# Minibinder replacements against a Fusobacterium lysozyme inhibitor domain protein

The target is a C-type lysozyme inhibitor domain-containing protein from Fusobacterium. Its site combines strands bearing aromatic and polar side chains with loops rich in acidic residues. The binder is a 66-residue minibinder. All structures and binding effects here come from computation, not measurement.

Target sequence: MKKFLLLAVLALGLVACGQKEEAKVEEATQVEQAVETPAAEEEVITFTREDGEANIVVKSSDKFETATIVIEDQEYAAKRVEAADGVKVATEDEKISVHFKNDYGVLEMDGTEVNLTVVKE

Starting binder: SNFDLSNYTPAQLEEIFEFDKKQFKHSIKTGRYDIDLEEMIALAEYFGDEERLARYKALAAKRAAQ

Predicted complex (target, then binder):
């Protein structure tokens, strides 16, 4: 004979605790967006990856003195670093960098190098 | 292109050569030949890399015969 603990009687007493949790949607206005004034033309370079992963993008509005590296929809802020040839941009922690010249480049990420080819439009 | 070794320090020349070697390996794998063979020949001579020098010169001669 299975014996239920009579917690079912407690269920009958729920009438006083008819709260519903109100899902509060607090529309915190995220309007602290800084207003940027476009000052220069943006350069955008798209690369295919030799390892077959999604293309990456490197873009800049200041001749790659600063840049944004886009990998799998994640944006990484980068700055130009010294290179004897071509252009190299790297994140501040140097964990991600792209070094490119002509239609060739190298992505360095997580200690791995990946060859890149510029996508021509 | 007018690649001139005197414009660079030895450390810069090494950096250029290492990057050009990566590009060359990639060009062979992909069949893309946008590579600076004159620059690579000059660098291989500078560093005394006789095997690469011979390989780059042979490729340059092939291109000139086409």
């Amino acid at each position: 004979m299975k014996k239920f603990l009579l917690l079912a009687v407690l269920a009958l007493g729920l009438v006083a605790c008819g709260q519903k949790e109100e899902a509060k949607v607090e529309e915190a206005t995220q309007v602290e967006q800084a207003v940027e004034t476009p000052a220069a033309e943006e350069e955008v370079i798209t690369f295919t990856r030799e390892d077959g992963e999604a293309n990456i993008v490197v873009k800049s509005s200041d001749k790659f003195e600063t840049a944004t590296i886009v990998i799998e929809d994640q944006e990484y802020a980068a700055k130009r670093v010294e290179a004897a040839d071509g252009v190299k941009v790297a994140t501040e922690d140097e964990k991600i960098s792209v070094h490119f010249k002509n239609d060739y480049g190298v992505l360095e990420m997580d200690g791995t190098e990946v060859n890149l080819t510029v996508v021509k439009e | 292109s007018n690649f001139d070794l005197s414009n660079y320090t030895p450390a810069q020349l090494e950096e250029i050569f290492e990057f050009d070697k990566k590009q060359f390996k990639h060009s062979i794998k992909t069949g893309r030949y946008d590579i600076d063979l004159e620059e690579m020949i000059a660098l291989a001579e500078y560093f005394g890399d006789e095997e690469r020098l011979a390989r780059y010169k042979a490729l340059a001669a092939k291109r000139a015969a086409q």

Binder helix 1 runs from the target's A83–D85 loop across its H99 and Y104, and the following binder loop meets target N102 and D103. Each design is built on and compared with the incumbent, the best design so far.

## E15→V

E15→V is predicted to impair binding severely. Binder E15 rests against target A83 and A84 and hydrogen-bonds to the A84 backbone. Valine cannot make that bond and suits helices poorly, which may explain why the variant has no reliable placement.

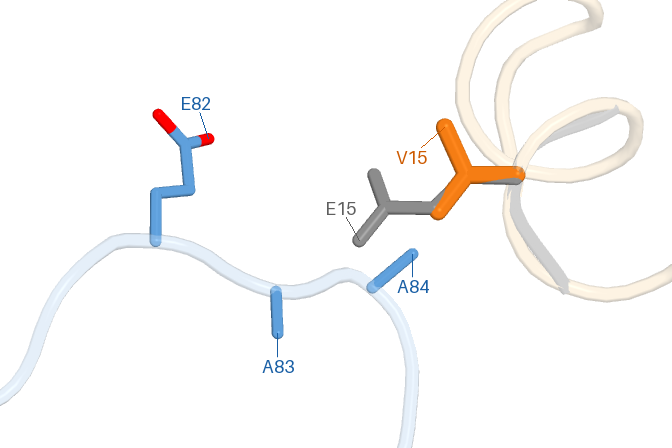
E15→V overlaid on the earlier pose, with the old side chain gray, the new one orange and target E82, A83 and A84 blue. Only one of the repeated predictions is pictured each time, with dashes for its possible hydrogen bonds; a bond that most other predictions lack is treated as absent in the text.

## K29→Q/E39→R

K29→Q/E39→R is inferior by the score. Binder K29 forms a salt bridge with target E50, which glutamine only grazes. At binder position 39, arginine trades a salt bridge with target K101 for one with target D85, and now lies near K101's like charge. This pair alone cannot show which replacement is responsible.

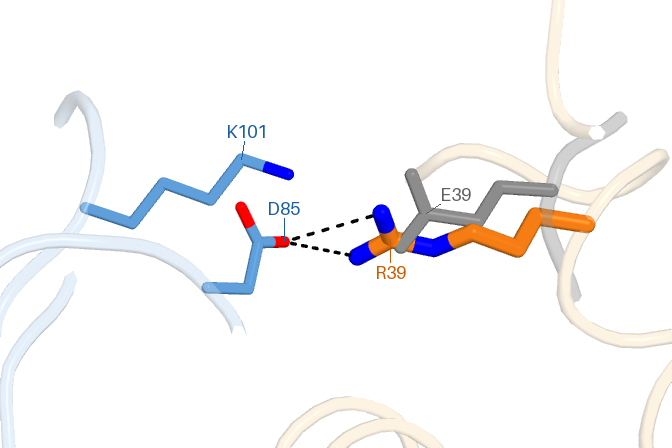
E39→R beside target D85 and K101.

## Y8→W/Q23→A

With Y8→W/Q23→A, predicted binding is essentially unchanged, and the incumbent stays. Either ring at binder position 8 merely brushes target A84. Alanine at binder position 23 still touches target Y104, suggesting that the glutamine amide adds little.

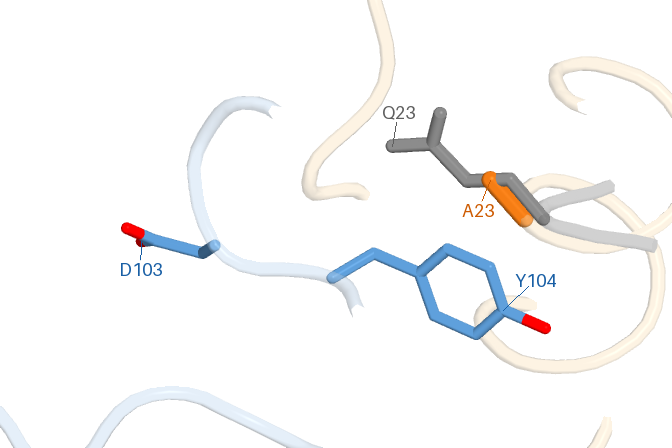
Q23→A beside target D103 and Y104.

## E15→F

E15→F is expected to hurt, and its binding mode is uncertain. Like valine, phenylalanine cannot hydrogen-bond through its side chain to the target A84 backbone. The penalty is smaller, but both results point to a need for that polar contact.

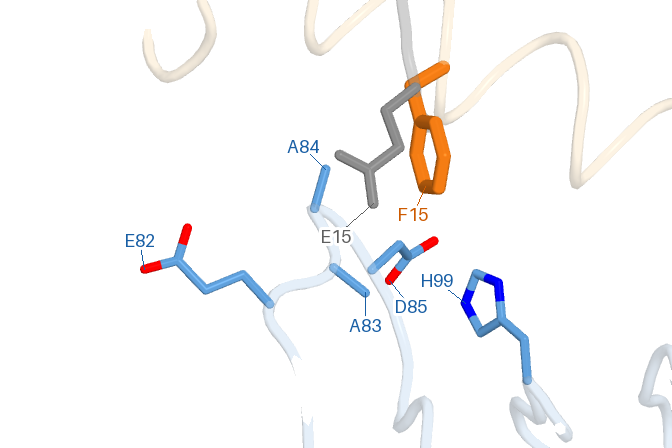
E15→F near target E82–D85 and H99.

## F19→T/H26→Q

F19→T/H26→Q is computed to be highly unfavorable. Binder F19 lies against target H99 and Y104, while binder H26 contacts target Y104 and N115 and hydrogen-bonds to T117. Removing both rings probably strips away much of the central packing, and no dependable complex emerges.

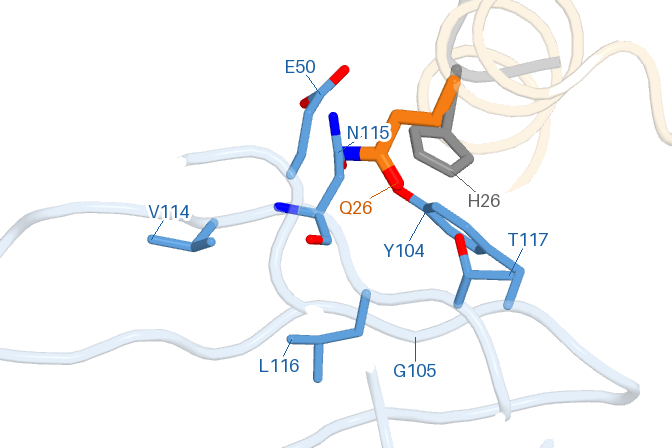
H26→Q overlaid on the earlier pose, near target E50, Y104, N115 and T117.

## D20→P

Predicted binding is sharply reduced by D20→P. Binder D20 forms a salt bridge with target K101, although it also sits near acidic target D85. Proline removes the charge and probably distorts helix 1, the main binding element. The variant cannot be placed reliably.

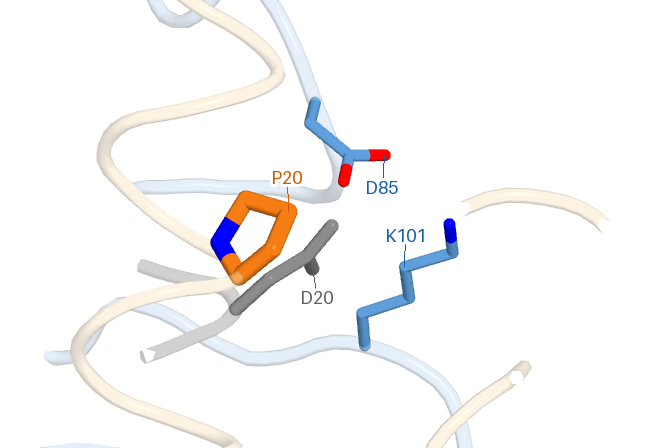
D20→P beside target D85 and K101.

## Q23→F/R32→E

Q23→F/R32→E is predicted to impair binding. Binder Q23 touches target Y104, and binder R32 pairs with target D103 and contacts T117. Glutamate might be repelled by D103, or phenylalanine might crowd the site, but the variant's uncertain placement leaves both ideas open.

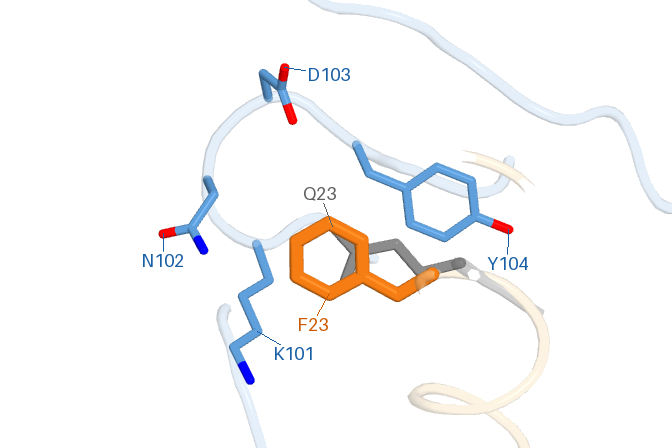
Q23→F beside target K101–Y104.

## K22→N/H26→F

K22→N/H26→F is computed to be unfavorable. Asparagine cannot reproduce binder K22's salt bridge with target E113, nor can phenylalanine supply binder H26's hydrogen bond to target T117. Either loss could matter, and the model settles on no clear arrangement.

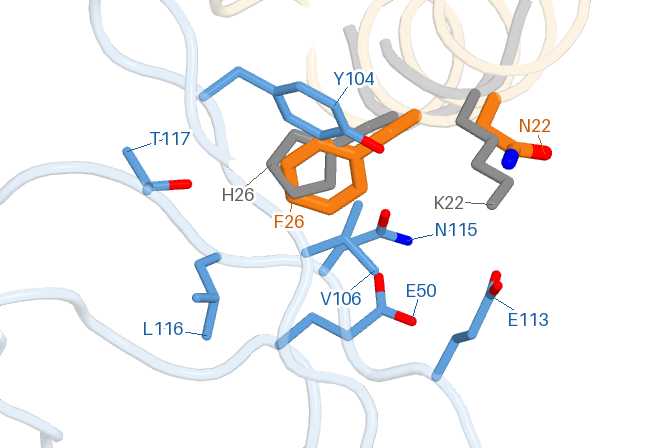
K22→N/H26→F near target Y104, E113, N115 and T117.

## E39→R

On its own, E39→R leaves predicted binding about the same and is not kept. Its salt bridge again moves from target K101 to D85. Binder D34 gains a hydrogen bond to target N102, while binder D20 loses its bridge to K101. This near tie implicates K29→Q in the earlier pair's decline.

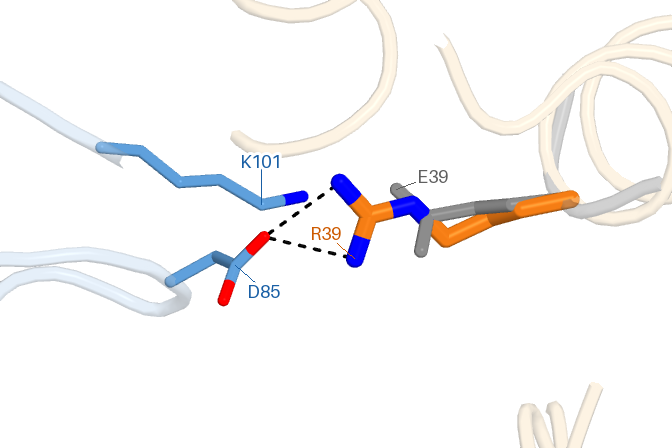
E39→R beside target D85 and K101, with the old binder overlaid on the new pose.

## Y8→R

Y8→R is roughly level with the incumbent by the score and is set aside. Arginine only skims target A84 and D85, so this position appears peripheral. Binder D20 no longer sits close to target D85, with no evident benefit.

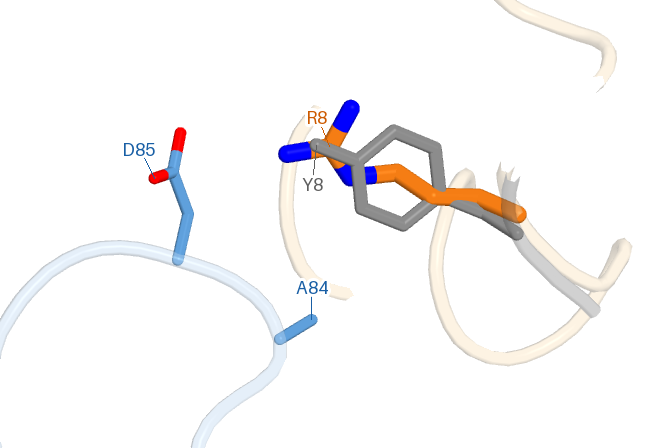
Y8→R near target A84 and D85.

## D36→T/E39→D

D36→T/E39→D is computed to be about neutral, so the incumbent stands. Binder position 36 has no persistent target contact before or after. The shorter aspartate at binder position 39 loses both the attraction to target K101 and the repulsion from target D85, effects that may cancel.

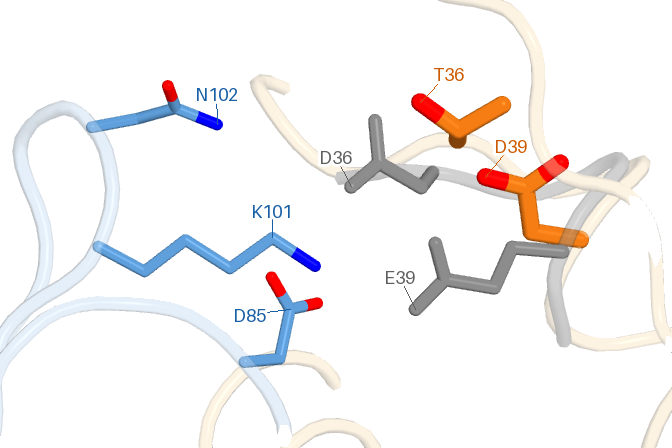
D36→T/E39→D near target D85, K101 and N102.

## Y33→F/E39→Q

Y33→F/E39→Q is predicted to improve binding and becomes the incumbent. Binder Q39 gives up the salt bridge with target K101 but hydrogen-bonds to target D85. A neutral amide plausibly suits a spot between opposite charges, since it repels neither. Binder position 33 makes no lasting target contact with either ring, though an indirect contribution cannot be excluded.

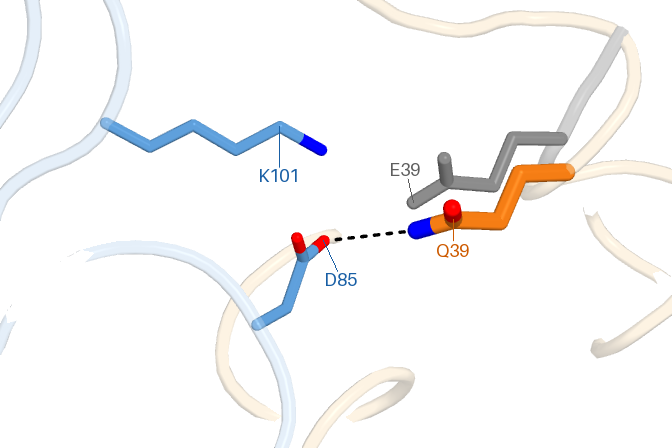
E39→Q beside target D85 and K101.

## Q23→R

Q23→R is superior by the score and is carried forward. Arginine keeps the contact with target Y104 and also lies along target K101, despite their like charges. Binder D34 gains hydrogen bonds to target N102 and the D103 backbone, and binder D36 gains a salt bridge with K101. These additions may outweigh the repulsion and a lost hydrogen bond between binder H26 and target E50.

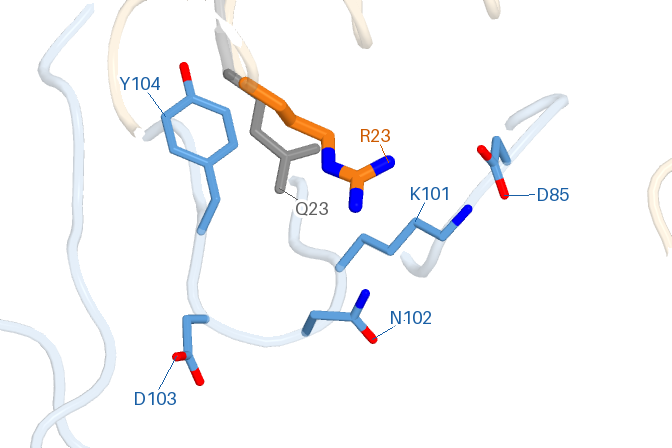
Q23→R near target D85 and K101–Y104.

## R23→H

Predicted binding is improved by R23→H, giving a new incumbent. Histidine stays against target Y104, hydrogen-bonds to target D103 and removes the charge conflict with target K101, a likely source of the gain. Binder D34 and D36 lose the bonds they just acquired, while the D34 backbone now bonds to target N102.

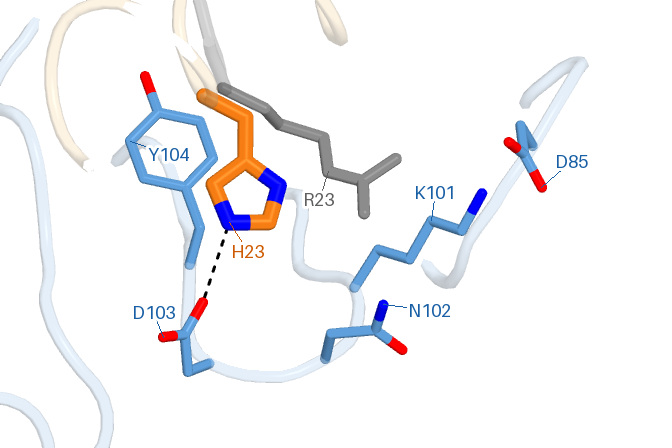
R23→H near target D85 and K101–Y104.

## F19→I/R32→T

F19→I/R32→T is expected to hurt badly, and no trustworthy binding mode is found. In the incumbent, binder F19 nestles against target H99, F100 and Y104, a surface that branched isoleucine may fit poorly. Binder R32 engages target D103, T117 and the V118 backbone, so its replacement could also contribute.

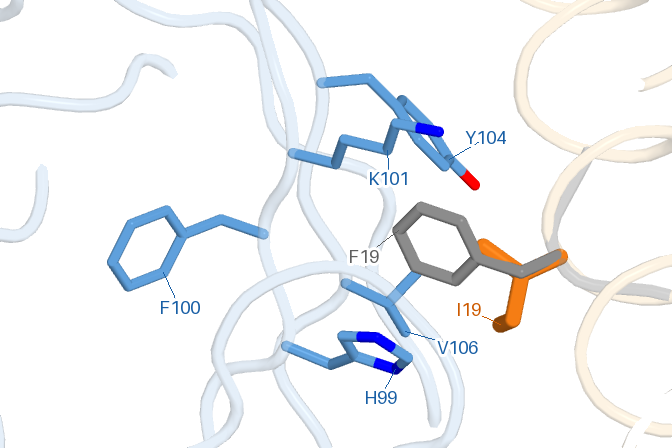
F19→I overlaid on the earlier pose, near target H99, F100 and Y104.

## R32→S

R32→S is computed to be favorable and joins the incumbent. Serine replaces the salt bridge to target D103 with a hydrogen bond and gives up the contacts with target T117 and V118. Binder D34 regains its bond to the D103 backbone, so the small side chain may let the two loops fit together better. Arginine's dispensability casts suspicion on F19→I in the previous design, although threonine is untested alone.

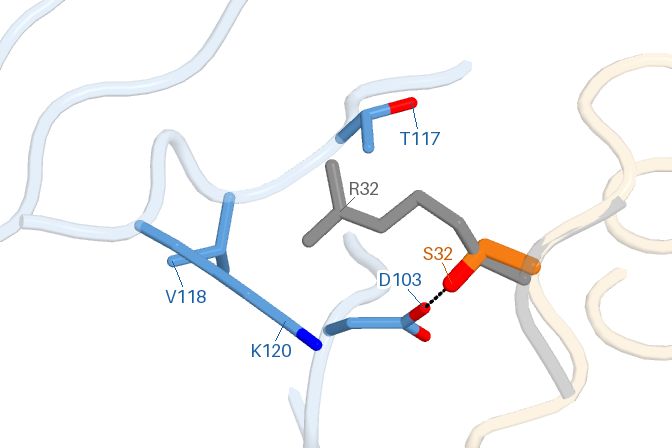
R32→S near target D103, T117, V118 and K120.

## F19→T

F19→T alone is far inferior by the score, and the variant's position on the target is unresolved. Threonine is probably too small and polar to cover target H99, F100 and Y104. This single replacement shows the ring's importance in the model and agrees with both pairs that remove it.

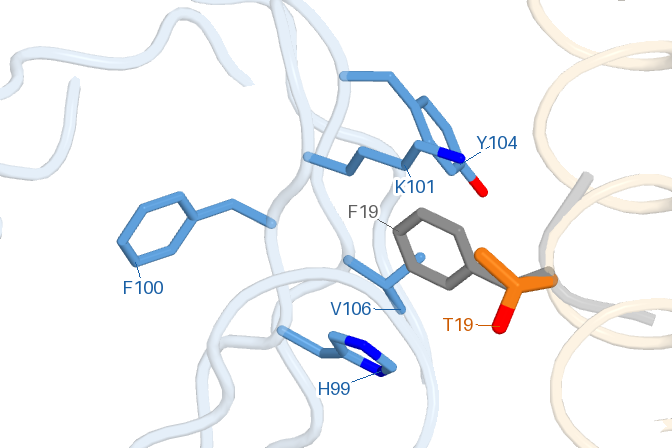
F19→T near target H99, F100, K101, Y104 and V106.

## D34→G

D34→G is predicted to impair binding greatly. Glycine makes backbone hydrogen bonds to target N102 and D103 and removes a like charge near D103, but it loses the aspartate's packing against both. That loss, or greater flexibility in the binder loop, may account for the result.

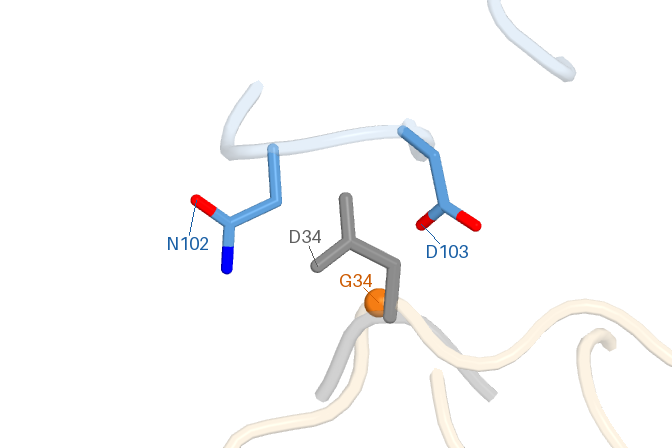
D34→G beside target N102 and D103.

## Q23→H/R32→S/Y33→F/E39→Q

The best design overall carries Q23→H/R32→S/Y33→F/E39→Q. It is far superior to the start by the score, and its interface is predicted with confidence.

Final binder: SNFDLSNYTPAQLEEIFEFDKKHFKHSIKTGSFDIDLEQMIALAEYFGDEERLARYKALAAKRAAQ

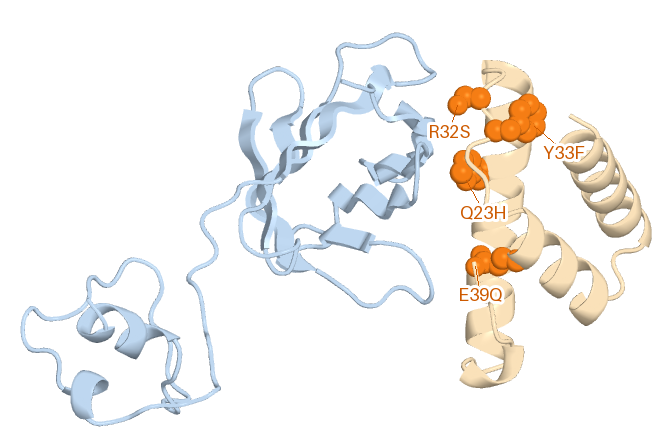
The final complex, with the target pale blue, the binder pale orange and side chains that differ from the start as orange spheres.

## What the target wants

The predictions favor an intact binder helix 1 with aromatic F19 against target H99, F100 and Y104. Polar contacts flank this center: binder E15 bonds to the target A84 backbone, and binder K29 pairs with target E50. Binder K22 and H26, which reach target E113 and T117, also seem worth keeping, though they are tested only in paired replacements.

Around the target's mixed charges, the predictions favor neutral hydrogen-bonding side chains. These are binder H23 and S32 toward target D103, and binder Q39, introduced together with F33, toward target D85. Binder D34 is best kept against target N102 and D103.

The binder changes to avoid are hydrophobic replacements at 15, loss of the ring at 19, proline at 20, glycine at 34 and, probably, loss of the positive charge at 29.